Student: The target is a bacterial MoaD/ThiS family protein.

Target sequence: MLTVRLTPHLKRFFPVPDEVQVDATTLPEMVQRLDDLWPGLGFYVVDERGALRENVAIWVDGTRLLDRSRFGEPVRDGAVVHVMQALSGG

Starting nanobody: QVQLQESGGGLVQAGGSLRLSCAASGTIVSTHVVGWYRQAPGKERELVAGIFPNGNADYADSVKGRFTISRDNAKNTVYLQMNSLKPEDTAVYYCAVLRRRSGTGFSYNVYWGQGTQVTVSS

Here is the predicted structure of the unmutated complex.
Amino acid sequence: MLTVRLTPHLKRFFPVPDEVQVDATTLPEMVQRLDDLWPGLGFYVVDERGALRENVAIWVDGTRLLDRSRFGEPVRDGAVVHVMQALSGG
Amino acid sequence: QVQLQESGGGLVQAGGSLRLSCAASGTIVSTHVVGWYRQAPGKERELVAGIFPNGNADYADSVKGRFTISRDNAKNTVYLQMNSLKPEDTAVYYCAVLRRRSGTGFSYNVYWGQGTQVTVSS
């Protein structure tokens, strides 16, 4: 079970709460659960190839995911995940 | 199987407008993410605009304020209105429907149209 905190910017597109609990063991599975709740939300986080978008930042228990190739690795049960849009062009 | 038919491309002077259409087989534009992508010669295909199942839309920074994506659910068709066109908008434009793959994780099966050429002369 993960605690997911979503950026307020996302509320422009989807009626999301600030925080939601999801049953997931990896970040892609977390995205799947979020997309189940709000169809289309997954595309905000990953592109058509399933890769994490360059303008999206993810923090797991206060540590930023810097190596995007690790997006598919397991996360601990009870982790707190922040999903944020980076303020960069493009 | 999803089939997509783009139309509306052509040659236009800089500052002009074009409206692209993407007619889809079946009732899929209201239940899936639909996107317009473009590919200029020698460049990678890039997302231009997307429309979500709930009807909200987002755009690449390079086209914000100039391009508008919309859909007509009754016609199962998605549009891209392109205003204030620039020579750098010259590309083949592709419609895509993104269908979630079943299974663990998160990924898409992507269904592409054939593409329509947009050429903007200076």

Every structure and binding effect discussed here is computed, not measured.

Numbering sequentially along each chain, what does Y108R do to the nanobody?

Tutor: Y108, in CDR3, lies against the target's F43, D47 and E48 and hydrogen-bonds to F43's backbone. By the model, the mutant is far less likely to bind, and no reliable pose emerges. Arginine's charge apparently cannot make up for the ring.

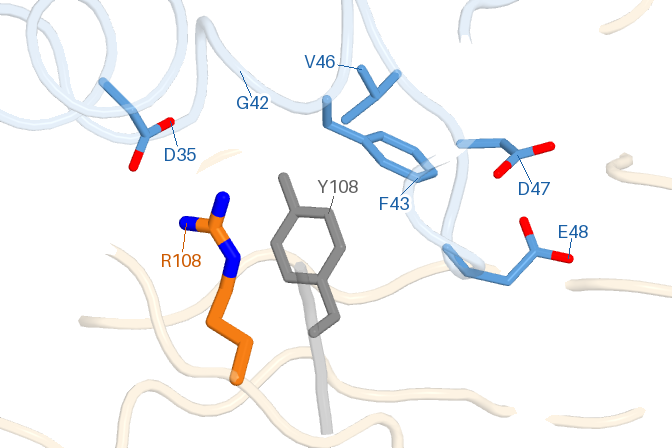
Y108R, overlaid on the earlier pose near target F43, D47 and E48, with the old side chain gray, the new orange and target residues blue. Throughout, dashed lines are the polar contacts of just the one model drawn; the text counts only contacts that most of the models share.

Student: What about L98S?

Tutor: This CDR3 leucine touches target F43 and E48. Predicted binding becomes far less likely, again without a dependable pose. Serine is probably too small to fill the space.

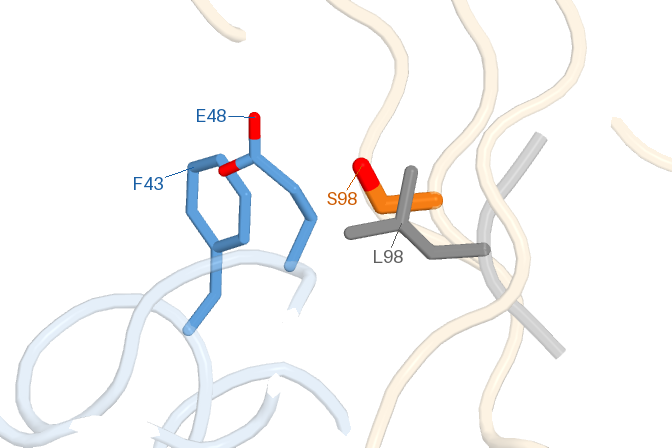
L98S beside target F43 and E48.

Student: And T31R, in CDR1?

Tutor: The threonine makes no lasting contact with the target. The model rates this mutant more likely to bind, so it becomes the running best. Arginine makes none either, so contacts don't explain the gain.

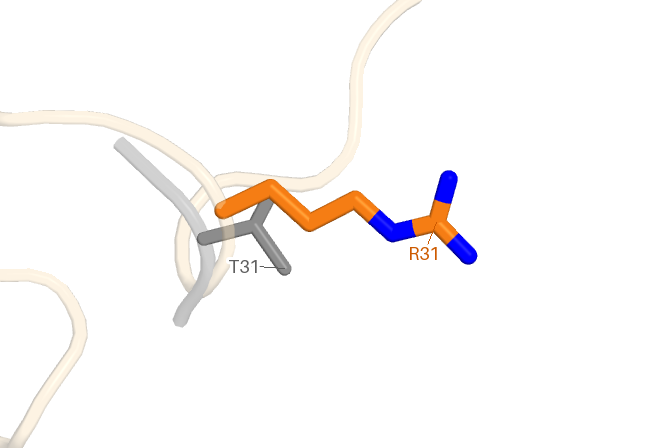
T31R, with no target residue close enough to draw.

Student: What comes of H32Y/A57G/T104P?

Tutor: H32 in CDR1 has no stable contact, while A57 in CDR2 grazes target F13 and T104 in CDR3 grazes target Q32. The mutant is about as likely to bind, by the model, and isn't kept. Y32 and P104 stay clear, G57 still grazes F13, and binder G103 loses its backbone hydrogen bond to Q32.

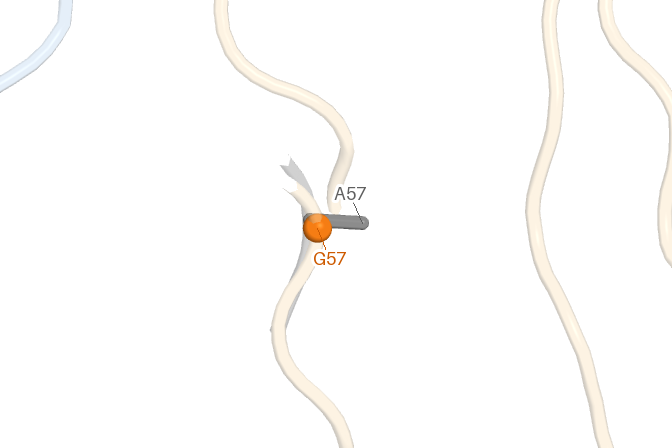
A57G, with no target residue near enough to show.

Student: How does D58M fare?

Tutor: D58, in CDR2, rests against target F13. Binding is more likely, by the model, and this replacement joins T31R in the running best. Methionine contacts target F43 instead; a nonpolar chain plausibly suits this aromatic patch better than a carboxylate.

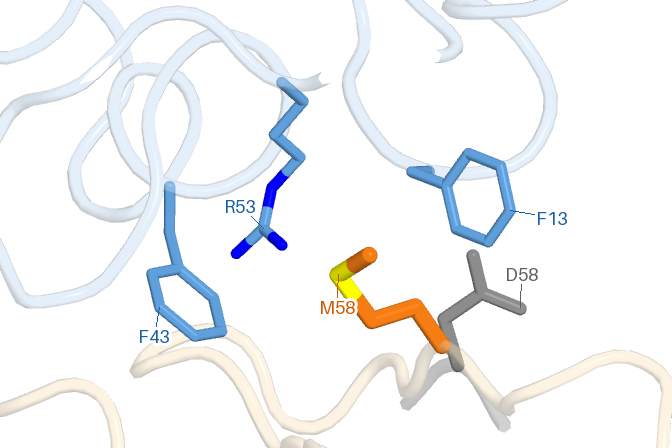
D58M near target F13, F43 and R53.

Student: And N56A/A57G/L98H?

Tutor: N56, in CDR2, touches target F13 and hydrogen-bonds to its backbone; A57 brushes F13, and L98 meets F43 and E48. The model finds the mutant more likely to bind, and all three carry forward. A56 loses the hydrogen bond but still touches F13, and H98 keeps leucine's partners. Binder V33 and M58 now reach target G40 and Y44 respectively, while framework Y37 loses its hydrogen bond to E48. The fit may be closer, but no single replacement can be credited.

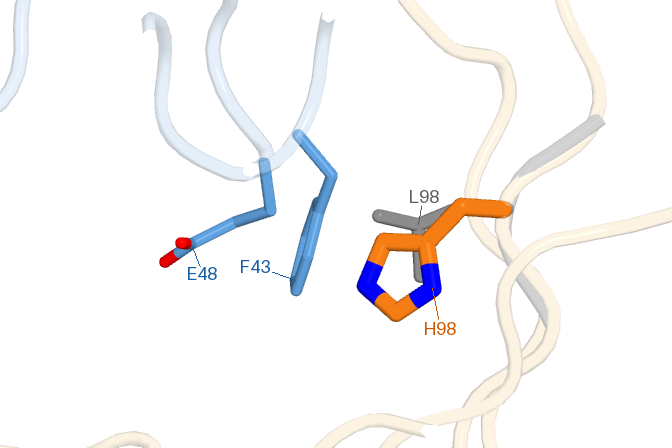
L98H beside target F43 and E48.

Student: What happens with F106G?

Tutor: F106, in CDR3, nestles among target V31, Q32, D35, G42 and V46. The mutant is predicted to be far less likely to bind. Glycine only skims that area, and binder G103's bond to Q32 disappears. The ring probably anchors the loop against the target's helices.

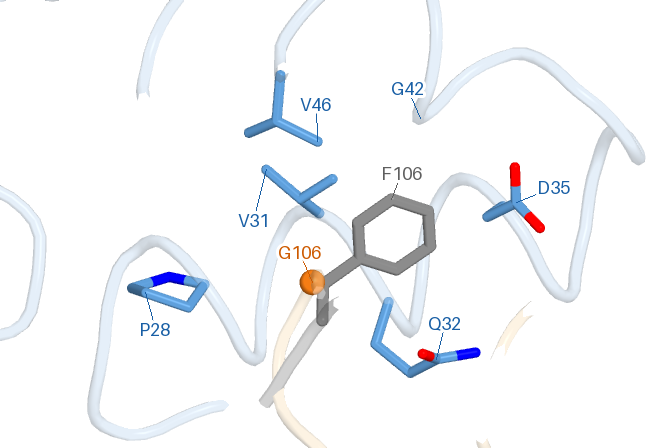
F106G among target V31, Q32, D35, G42 and V46.

Student: And Y108G?

Tutor: In the running best, Y108 touches target F43 and E48 and bonds to F43's backbone. The modelled chance of binding falls sharply. Glycine holds no contact, and binder G103 and F106 both lose Q32, suggesting that the ring also steadies CDR3.

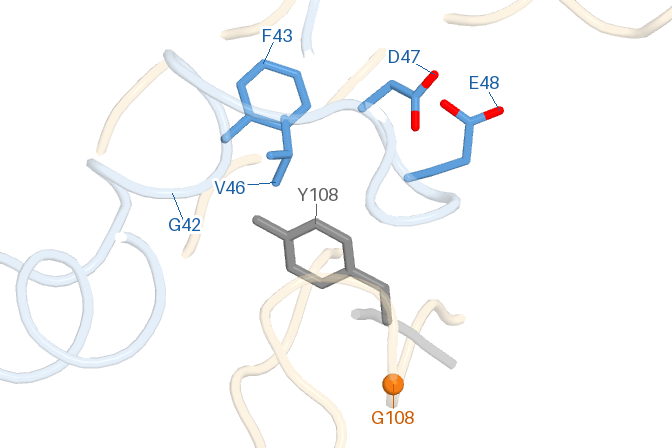
Y108G near target F43 and E48.

Student: What about H98E/G105M/Y108F?

Tutor: H98 and Y108 both meet target F43 and E48, and G105's backbone, also in CDR3, bonds to Q32. By the model, binding is far less likely. E98 loses E48, M105 trades its bond for contact with target P28, and F108 lacks the hydroxyl bond. Binder L47 and F52 also leave F43. Repulsion between E98 and E48 may contribute, though the causes can't be separated.

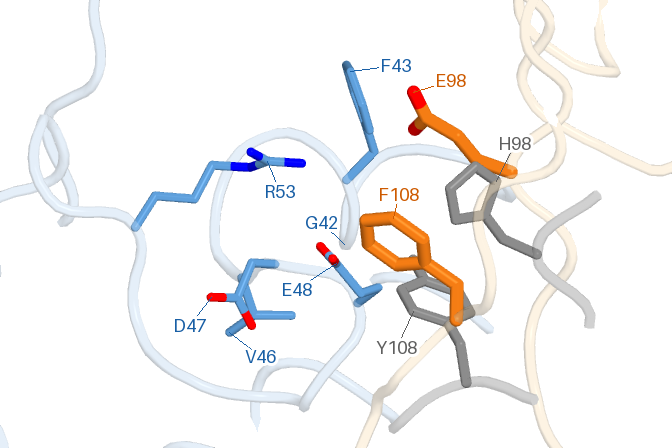
Y108F and H98E near target F43, E48 and R53.

Student: What does F52Q do?

Tutor: F52, in CDR2, sits against target F13, F14, G40 and F43. The model makes this mutant far less likely to bind. Glutamine touches only G40 and Y44, losing all three phenylalanines, so that cluster seems to want a nonpolar ring.

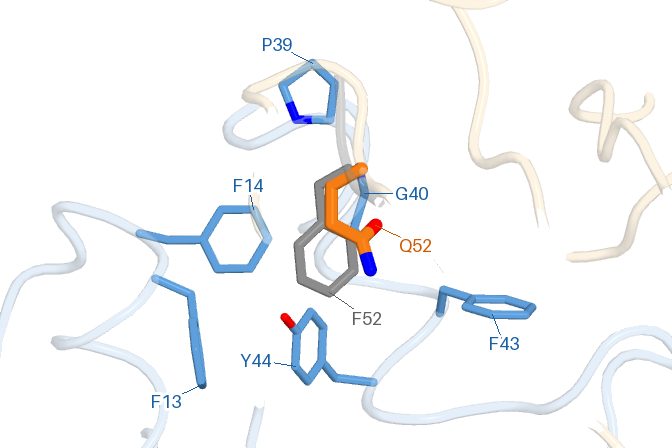
F52Q among target F13, F14, G40, F43 and Y44.

Student: And F52S/Y108F/V110Y?

Tutor: F52 and Y108 have the contacts just described, and V110 in CDR3 touches target E48. Binding comes out far less likely in the prediction. F108 and Y110 each gain a hydrogen bond to E48, F108 through its backbone, but S52 keeps only F14. Losing the ring at 52 is a plausible cause, though not isolated here.

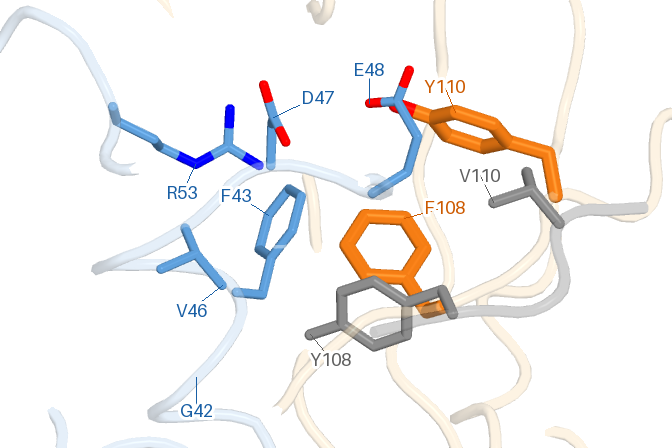
Y108F and V110Y near target F43, D47 and E48.

Student: How about Y108N?

Tutor: This replaces the ring lying against target F43 and E48. The mutant is far less likely to bind, by the model. Asparagine can form hydrogen bonds but finds no lasting contact, probably because it is too short.

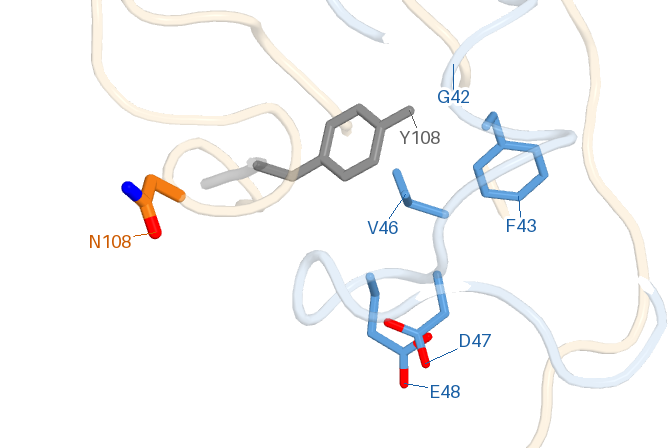
Y108N near target F43 and E48.

Student: And R100P?

Tutor: R100, in CDR3, forms salt bridges with target D35 and D36. Predicted binding is less likely. Proline merely brushes D35, and binder G103's bond to Q32 goes. Lost charge pairing is the likely cost, perhaps with a distorted loop.

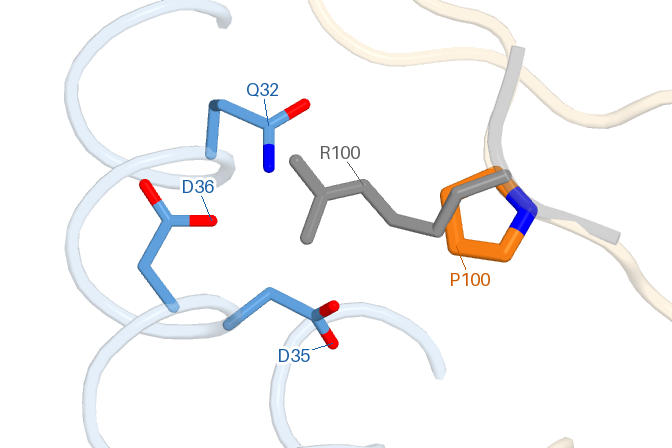
R100P near target Q32, D35 and D36.

Student: What does Y108R do in the present running best?

Tutor: The tyrosine still touches target F43 and E48. Once more, the model finds binding far less likely. Arginine hydrogen-bonds to the backbone of target D47 but loses both packing partners, so length and polarity appear insufficient.

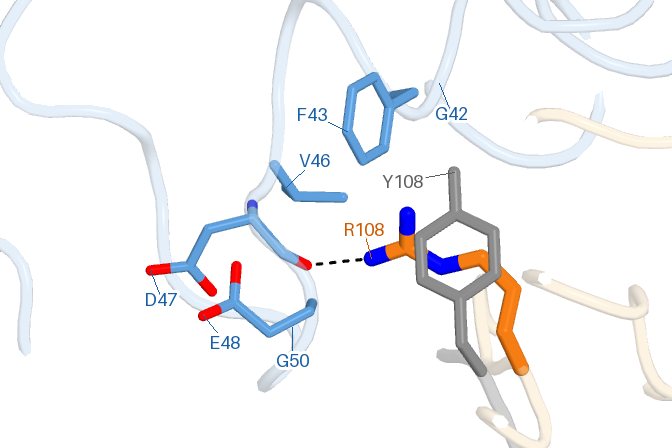
Y108R near target F43, D47 and E48.

Student: What about A56R/G57V/Y108F?

Tutor: A56 touches target F13, G57 grazes it, and Y108 bonds to F43's backbone. This combination is far less likely to bind, by the model. R56 adds a bond to the backbone of target R12, V57 still grazes F13, and F108 keeps its packing without the hydroxyl bond. That missing bond could matter, as could extra bulk in CDR2.

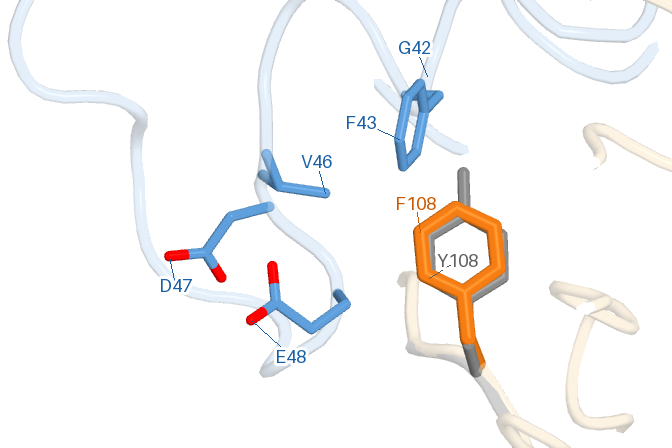
Y108F near target F43, D47 and E48.

Student: And T104I?

Tutor: T104 lightly touches target E29 and Q32. The predicted likelihood of binding is essentially unchanged, so the running best stands. Isoleucine only skims Q32, suggesting that this side chain contributes little.

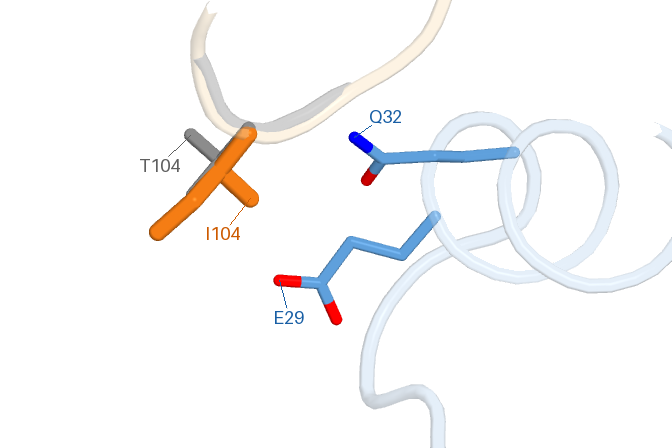
T104I near target E29 and Q32.

Student: What of Y108W?

Tutor: Again the tyrosine's packing against target F43 and E48 and its backbone bond are at stake. The model rates the mutant about equally likely to bind, and it isn't adopted. Tryptophan contacts G42, F43 and E48 and bonds to the backbones of V46 and D47. An aromatic ring with a hydrogen-bond donor seems to be what fits.

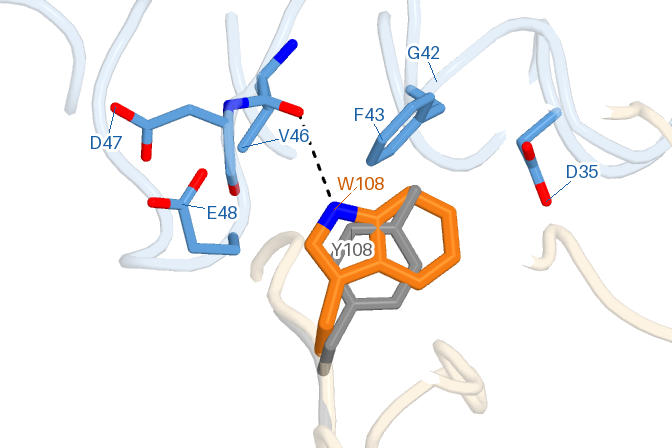
Y108W among target G42, F43, V46, D47 and E48.

Student: And P53L/G105E/F106Y?

Tutor: P53, in CDR2, touches target P39, G105 bonds to Q32, and F106 fills its site by V31 and V46. By the model, the mutant is far less likely to bind. L53 only grazes P39 and G40, and E105 loses its bond and lies against target P28 and E29, possibly repelled by the latter. Y106 keeps its packing and adds hydrogen bonds. No one replacement can be blamed.

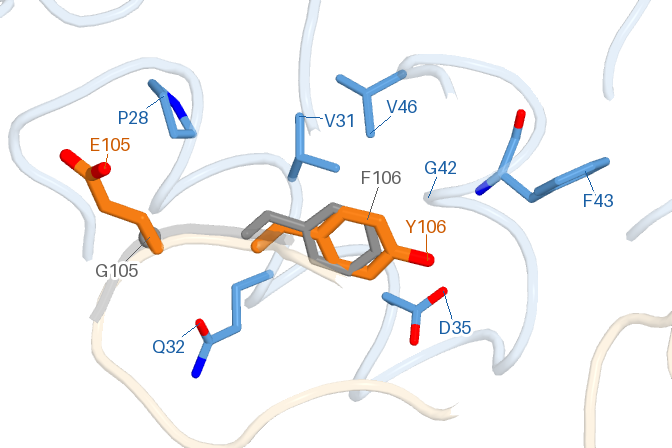
F106Y and G105E near target P28, V31, Q32, F43 and V46.

Student: Which design is best overall?

Tutor: The one carrying T31R/N56A/A57G/D58M/L98H. By the model, it is far more likely to bind than the start, and its interface is predicted with confidence.

Its sequence: QVQLQESGGGLVQAGGSLRLSCAASGTIVSRHVVGWYRQAPGKERELVAGIFPNGAGMYADSVKGRFTISRDNAKNTVYLQMNSLKPEDTAVYYCAVHRRRSGTGFSYNVYWGQGTQVTVSS

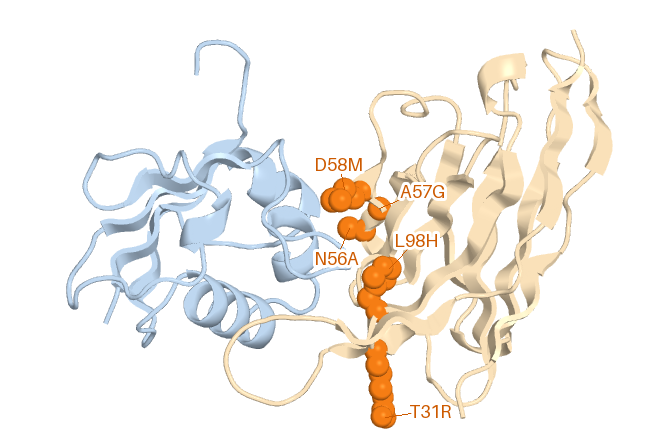
The final complex, target pale blue and binder pale orange, with side chains that differ from the start as orange spheres.

Student: So what does this target want from a binder?

Tutor: The predictions favor covering the target's aromatic patch of F13, F14, F43 and Y44 with phenylalanine at binder position 52 and methionine at 58. In CDR3, they favor phenylalanine at 106 against the helices, and tyrosine or tryptophan at 108 to pack beside F43 and E48 while donating a hydrogen bond to target backbone. Position 98 suits a fairly bulky residue such as histidine or leucine, and 100 suits arginine facing target D35 and D36. Arginine at 31 is favored for unclear reasons, while 104 looks tolerant.

They argue against small or nonaromatic residues in place of the three rings, serine at 98 and proline at 100. Phenylalanine at 108, glutamate at 98 and replacements of G105 are also suspect, though each appears only alongside other changes.